Designing a minibinder for NADH-quinone oxidoreductase subunit NuoE

Target, NuoE from the Terrabacteria group: MAGIITVDDILTKYKGRPDALIDILHEIQDVQGFLSDTSIIKVAEALDLPASKVYGVATFYSLFTVKPRGRNVIRICESAPCHVLGATAIINALEKELGIKMGETTGDGKFTLEYTSCIGVCGVAPAIMINEVVYGNLTPDKIPHILSEYR

Starting binder, 66 residues: SDEDEEIAKEYIDKGKAMVKNEAFKDFSDAELYKFFKYQVEKQDWISEKLKKRILKKFKEYLKEIQ

Modelled complex:
Amino acid sequence: MAGIITVDDILTKYKGRPDALIDILHEIQDVQGFLSDTSIIKVAEALDLPASKVYGVATFYSLFTVKPRGRNVIRICESAPCHVLGATAIINALEKELGIKMGETTGDGKFTLEYTSCIGVCGVAPAIMINEVVYGNLTPDKIPHILSEYR
Amino acid sequence: SDEDEEIAKEYIDKGKAMVKNEAFKDFSDAELYKFFKYQVEKQDWISEKLKKRILKKFKEYLKEIQ
Repeated sequence: MAGIITVDDILTKYKGRPDALIDILHEIQDVQGFLSDTSIIKVAEALDLPASKVYGVATFYSLFTVKPRGRNVIRICESAPCHVLGATAIINALEKELGIKMGETTGDGKFTLEYTSCIGVCGVAPAIMINEVVYGNLTPDKIPHILSEYR
Repeated sequence: SDEDEEIAKEYIDKGKAMVKNEAFKDFSDAELYKFFKYQVEKQDWISEKLKKRILKKFKEYLKEIQ
């Protein structure tokens, strides 16, 4: 246990400091990388605060750590039937055209690429969905033109 | 750029939501700025130039609502 900083260690450091909520939560986040329900409850008890207050503050740590989604969200099905029908080539074309990997957002904020569960349209595979619009029967050469239509 | 401006707008909107949240009502401007600065500075994907611009905008917002 030497060298491991626990929530209890942090709380002991701030003993007698009822206004130290932000400092405590920052230190827990820095050490553990997240704020668990258990940690939140311990902090609330130590500071004699309603758990709802500590939880309310803690949720903003999650709000700020999520990368912004792009203005246009491109979804492609990762299920085996769609993959057999050429989805890999479409994924490669998207990543090449956009300069990003699946799960990322372009630097200009224009597009986010993500996988989705099956969209139920294997009859028009390979397909993508941009926002709410489905593009089926795709080939890699169609990708640049489709993307050029978006702001 | 337009992308930078959209990123900045999103972070400022999150900061405004934080300021208006009941959980933060007892926090001083210094504490609100401390929390916001911590969050922005952790974002490896945001350039240092853009981080500075976001922080400046948020500090100005805090002055406006005093």

The starting binder lays two helices and their connecting loop over a hydrophobic patch formed by target Ile22, Val57, Phe60, Tyr61, Leu63 and Phe64. Target Asp23, His26 and Lys53 offer polar partners nearby. All structures and binding outcomes here are computer predictions, not measurements.

Each candidate is compared with the template, the best design so far. Mutations, and residues not marked as the target's, belong to the binder.

1. Problem: Glu31 grazes target Asp19, and Gln39 rests on target Tyr61 and Phe64. Assess whether E31Q with Q39N is likely to gain or lose affinity. Solution: It is predicted to gain, and becomes the template. The binder shifts, Gln31 hydrogen-bonds to the backbone of target Asp19, and Asn39 stays on target Tyr61. Removing a negative charge beside an aspartate may help, as may the repositioning.

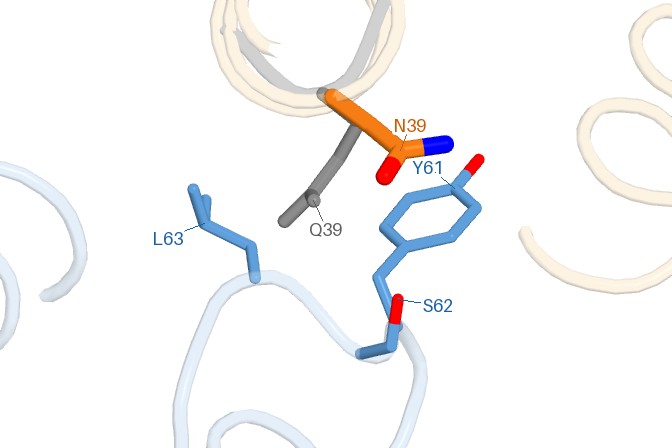
Q39N near target Tyr61, Ser62 and Leu63 (blue), with the old side chain gray, the new one orange and the old binder overlaid on the new pose. Only one of the repeated predictions is pictured each time, with dashes for its possible hydrogen bonds; the text follows the consensus of the predictions, so the two can differ.

2. Problem: Met18 contacts target Phe60 and Tyr61, Gln43 brushes target Thr116, and Trp45 lies against target Cys118, Ile119 and Met129. Should I expect M18W, Q43T and W45Q to leave binding intact, or change it? Solution: Expect a large change for the worse. No reliable pose emerges. Glutamine probably cannot replace tryptophan's broad hydrophobic face, and Trp18 may crowd the target's rings.

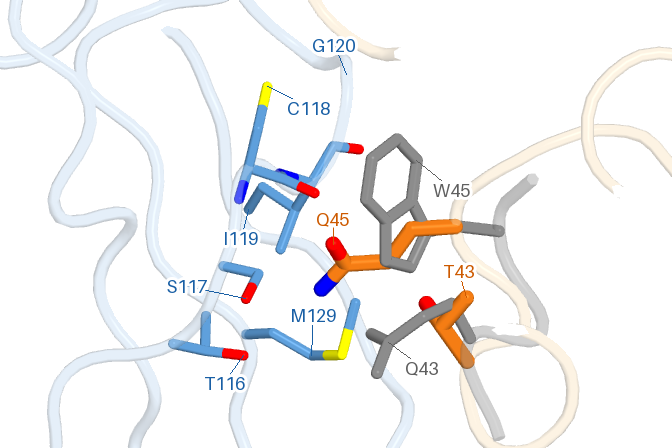
W45Q and Q43T, overlaid on the template's pose, near target Thr116, Cys118, Ile119 and Met129.

3. Problem: In the first helix, Glu10 meets target Cys118 and Ala17 just reaches target Phe60. Does E10I with A17I reduce binding? Solution: Yes, predicted binding falls sharply. The binder's placement becomes uncertain, so contacts cannot explain the loss, though branched side chains may fit poorly here.

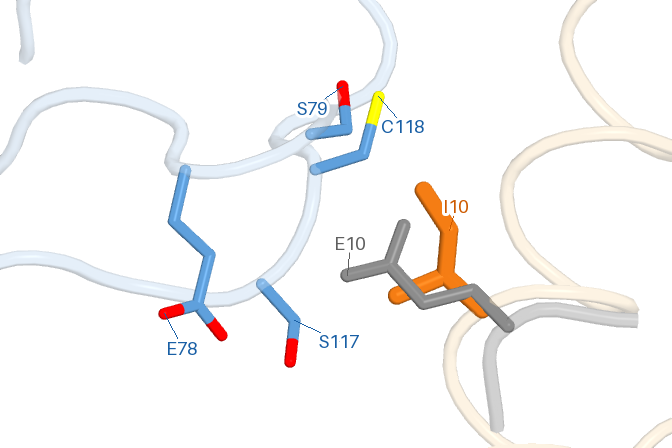
E10I beside target Glu78, Ser79, Ser117 and Cys118.

4. Problem: Phe35 sits among target Ile22, Val57, Tyr61, Leu63 and Phe64, Asn39 touches target Tyr61, and Asp44 lies near the like-charged target Glu132. How would you describe the impact of F35Y, N39F and D44S? Solution: Negligible, by prediction, so the template stays. Tyr35 keeps the packing and hydrogen-bonds to the backbone of target Val57, Phe39 contacts target Tyr61 and Ser117, and Ser44 hydrogen-bonds to target Glu132. Packing lost at Lys14 and Ala23 may offset these gains.

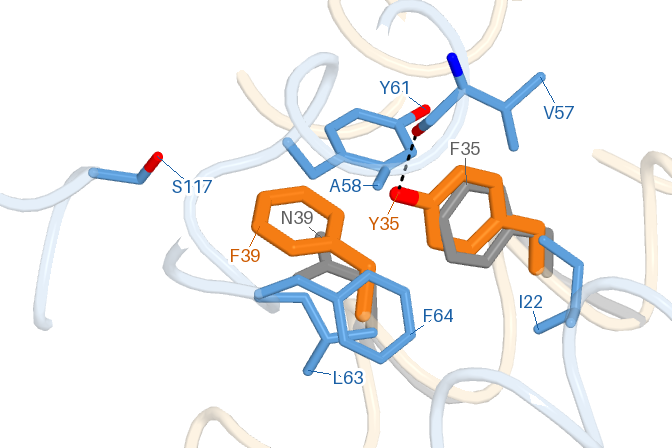
F35Y and N39F among target Ile22, Val57, Tyr61, Leu63, Phe64 and Ser117.

5. Problem: Asn21, Asn39 and Lys42 touch target Phe60, Tyr61 and Leu63, respectively. Categorise N21D with N39A and K42G: affinity-enhancing, affinity-reducing or affinity-neutral. Solution: Affinity-reducing, as modelled. In a shifted pose, Asp21 stays on target Phe60, Ala39 meets target Phe64, and Gly42 has no stable partner. Smaller side chains probably cover the patch less well, and glycine may loosen the second helix.

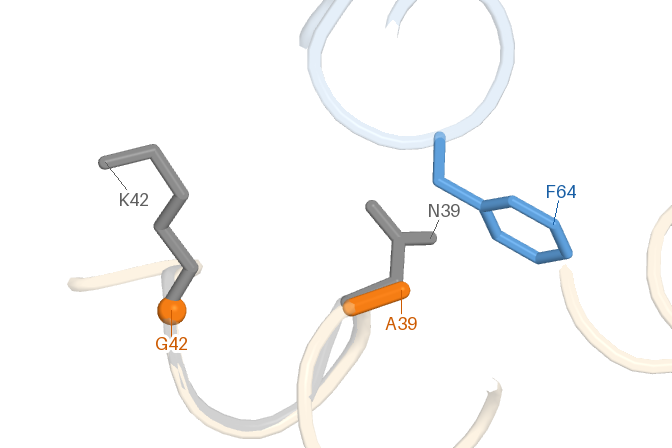
N39A and K42G with target Phe64, the old binder overlaid on the new pose.

6. Problem: Phe24, in the connecting loop, covers target Val57 and Phe60, while Phe36 skims target Tyr61. Can F24E with F36L be regarded as beneficial for engaging the target? Solution: No, it is predicted to be highly detrimental. The candidate finds no convincing placement, plausibly because a carboxylate is costly to bury on a hydrophobic surface.

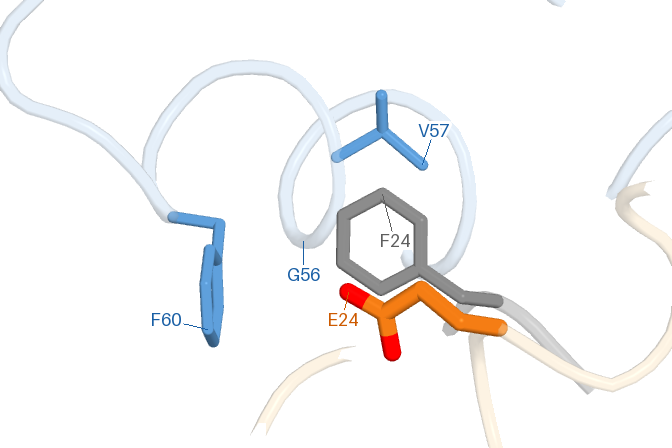
F24E, overlaid on the template's pose, beside target Gly56, Val57 and Phe60.

7. Problem: Ala23 touches target Gly56, and Phe35 occupies the hydrophobic patch. Assess whether A23I with F35I is likely to gain or lose affinity. Solution: A large loss is predicted, with no dependable pose. Isoleucine may fail to fill a space that both phenylalanine and tyrosine span, although Ile23 could contribute.

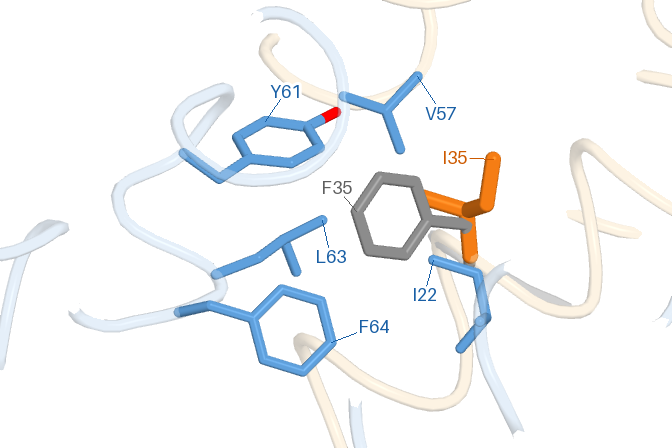
F35I among target Ile22, Val57, Tyr61, Leu63 and Phe64.

8. Problem: Glu10 contacts target Cys118, Phe24 covers target Val57 and Phe60, and Asp26 forms a salt bridge with target Lys53. Should I expect E10D, F24A and D26A to preserve binding, or change it? Solution: Expect much weaker binding. The model cannot place the binder with confidence. The alanines remove both a ring and a charge partner, which probably unmoors the loop.

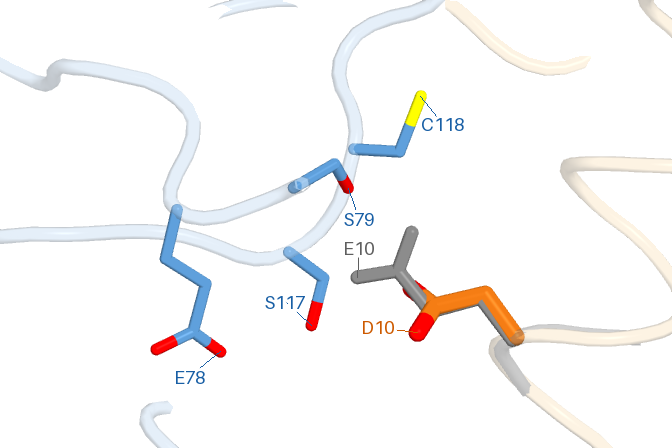
E10D, overlaid on the template's pose, near target Glu78, Ser79, Ser117 and Cys118.

9. Problem: Glu10, Ala23 and Lys42 rest against target Cys118, Gly56 and Leu63, respectively. Do E10S, A23F and K42Y reduce binding? Solution: No, they increase predicted binding, giving a new template. Ser10 only brushes target Cys118, Phe23 covers target Lys53 and Gly56, and Tyr42 keeps target Leu63 while hydrogen-bonding to target Arg75. Glycine leaves room for a ring on the target's helix, and tyrosine combines packing with a polar tip, so either may contribute.

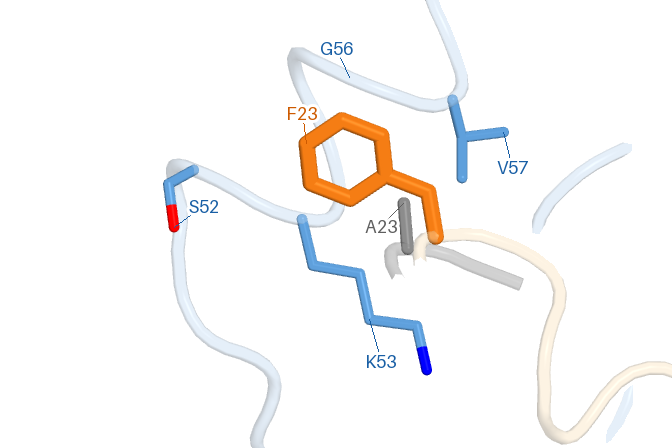
A23F beside target Ser52, Lys53, Gly56 and Val57.

10. Problem: Tyr38 lies on target Ile22 and His26 and hydrogen-bonds to target Asp23, while Tyr42 engages target Leu63 and Arg75. How would you describe the impact of Y38Q with Y42E? Solution: Negative, by prediction. Gln38 touches and hydrogen-bonds to target His26 alone, and Glu42 keeps only target Leu63. These flexible side chains seem to lack the tyrosines' reach and surface.

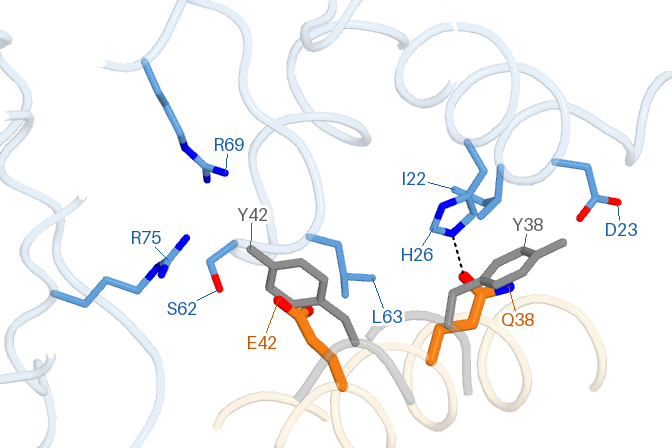
Y38Q and Y42E near target Ile22, Asp23, His26, Leu63 and Arg75.

11. Problem: Phe23 covers target Lys53 and Gly56, and Asn39 adjoins target Tyr61. Categorise F23A with N39K as enhancing, reducing or neutral for affinity. Solution: Strongly reducing, as computed, with no trustworthy pose. Earlier templates dock with Ala23, so suspicion falls on burying the charge of Lys39.

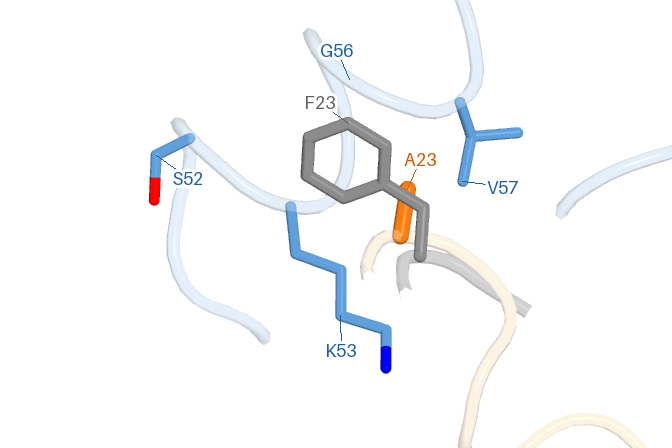
F23A beside target Ser52, Lys53, Gly56 and Val57.

12. Problem: Glu6 contacts target Cys122, Gly15 grazes target Tyr61, and Tyr38 engages target Ile22, Asp23 and His26. Can E6I, G15L and Y38G be regarded as beneficial? Solution: No, predicted binding suffers greatly. The pose is unresolved. Gly38 gives up a well-connected ring and Leu15 may lack room, so either could be responsible.

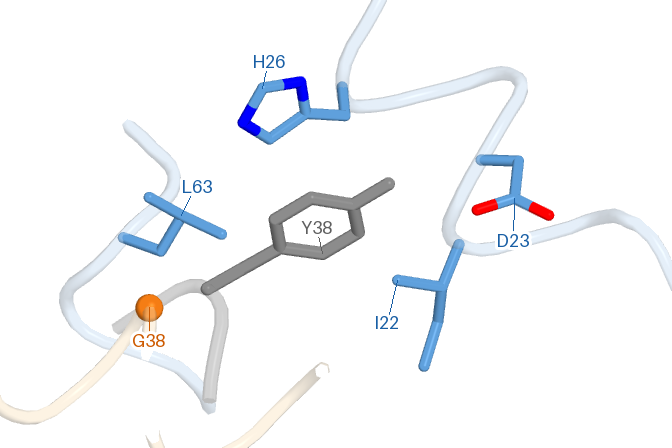
Y38G near target Ile22, Asp23, His26 and Leu63.

13. Problem: Glu3 skims target Gly120, Asn21 touches target Phe60, and Tyr42 engages target Leu63 and Arg75. Assess whether E3D, N21S and Y42Q are likely to raise or lower affinity. Solution: Predicted affinity drops steeply. Asp3 makes only glancing contacts, Ser21 leaves target Phe60, and both Gln42 and Trp45 lack contact with target Arg75. Weakening two separate parts of the interface may explain the drop.

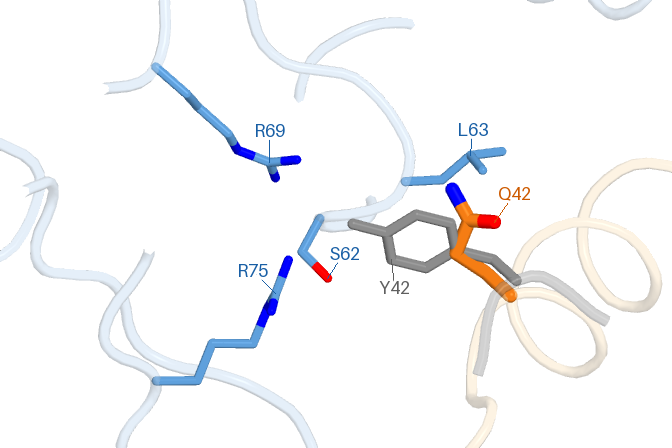
Y42Q near target Ser62, Leu63, Arg69 and Arg75.

14. Problem: Ala8 has no lasting target contact, while Lys14 lies on target Phe60 and Tyr61, hydrogen-bonding to the former's backbone. Should I expect A8I with K14E to leave binding intact, or change it? Solution: Expect a change for the better; this becomes the template. Glu14 and Asn39 hydrogen-bond to target Ser117, Tyr42 adds a bond to target Arg69, and Tyr11 settles against target Cys118. This polar network may account for the gain, though Ile8, still off the interface, could help indirectly.

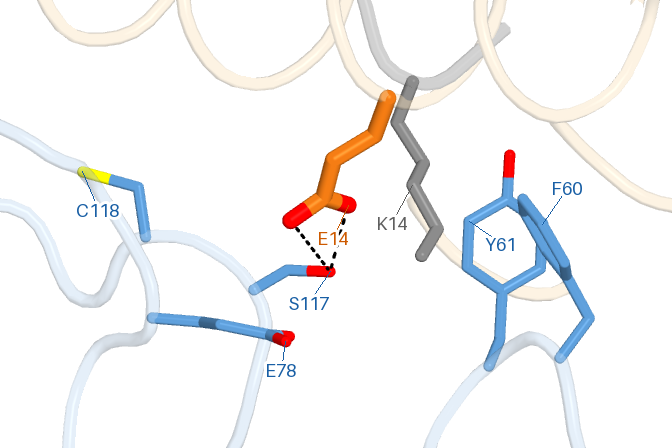
K14E among target Phe60, Tyr61, Glu78, Ser117 and Cys118.

15. Problem: Glu14 bonds to target Ser117, Phe23 covers target Lys53 and Gly56, and Tyr42 engages target Leu63, Arg69 and Arg75. Do E14K, F23A and Y42K reduce binding? Solution: Yes, modelled binding weakens. Lys14 returns to target Phe60 and Tyr61 and forms a salt bridge with target Glu78. However, Ala23 reaches only target Gly56, and Lys42 disengages, perhaps repelled by the target's arginines.

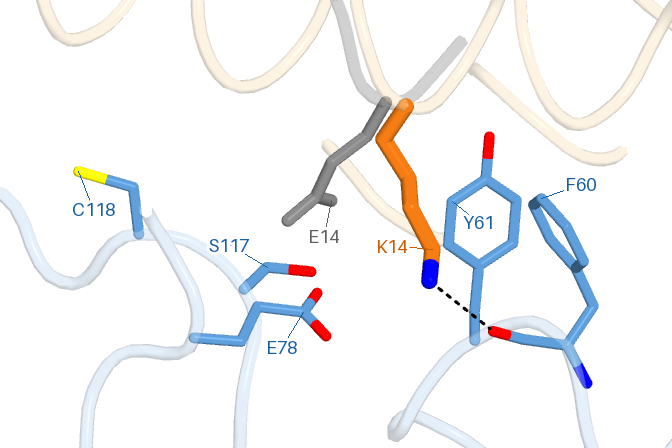
E14K among target Phe60, Tyr61, Glu78, Ser117 and Cys118.

16. Problem: Glu14 bonds to target Ser117, and Phe27 nestles against target Leu21, Ile22 and Val57. How would you describe the impact of E14Q with F27K? Solution: Strongly negative, by prediction, and no clear pose remains. Glutamine can still hydrogen-bond, so lysine facing hydrophobic residues seems the likelier cause.

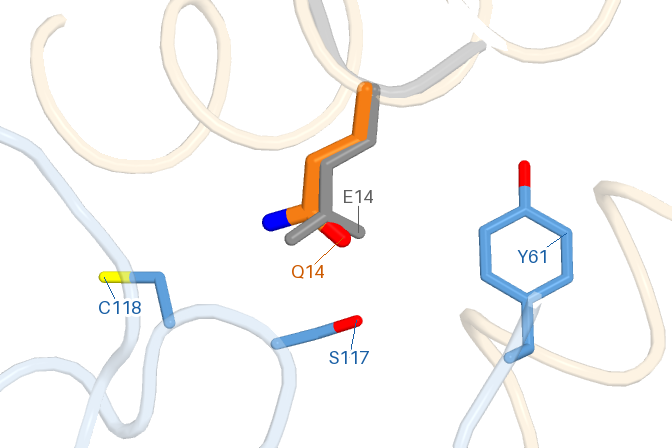
E14Q, overlaid on the template's pose, near target Tyr61, Ser117 and Cys118.

17. Problem: Phe23 covers target Lys53 and Gly56, and Trp45 rests on target Arg75, Ile119 and Met129. Categorise F23A with W45N as enhancing, reducing or neutral for affinity. Solution: Strongly reducing, as modelled. Ala23 retains only target Gly56, and Asn45 only target Ile119, with a hydrogen bond to its backbone. That bond probably cannot repay the loss of both aromatic surfaces.

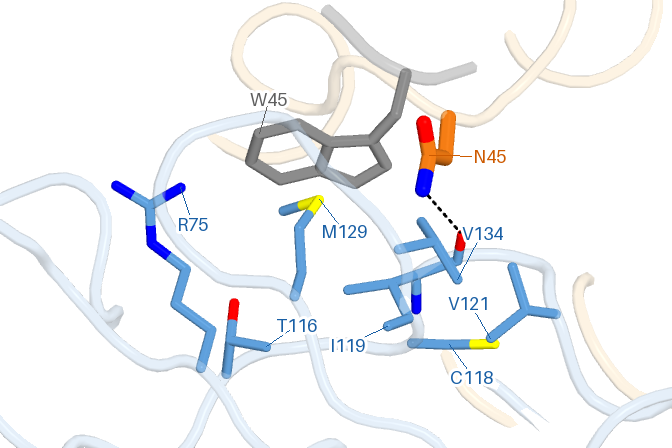
W45N near target Arg75, Cys118, Ile119 and Met129.

The best design is candidate 14, carrying A8I, E10S, K14E, A23F, E31Q, Q39N and K42Y. Its interface is modelled with confidence, and its predicted binding is far better than the starting binder's.

Final binder: SDEDEEIIKSYIDEGKAMVKNEFFKDFSDAQLYKFFKYNVEYQDWISEKLKKRILKKFKEYLKEIQ

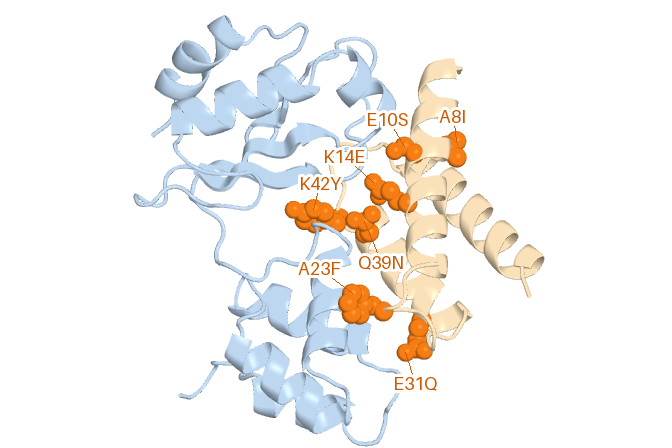
The final complex, with the target pale blue, the binder pale orange and side chains changed from the start as orange spheres.

The predictions favor a broad aromatic face, although mutations come in groups and individual roles remain inferences. In the loop, Phe23, Phe24 and Phe27 cover the surface around target Ile22, Gly56, Val57 and Phe60, supported by Met18 and Asn21. Position 35 suits phenylalanine and appears to tolerate tyrosine. Tyr38 and Tyr42 both pack and hydrogen-bond, while Trp45 covers target Arg75, Ile119 and Met129.

Around that face, the predictions favor matched polar partners: Glu14 and Asn39 for target Ser117, Gln31 for target Asp19, Asp26 for target Lys53, and Lys34 for target Asp23. They argue against charges at binder positions 24, 27 and 39, glycine at 38 or 42, and trading interface rings for smaller side chains, even when a new hydrogen bond results.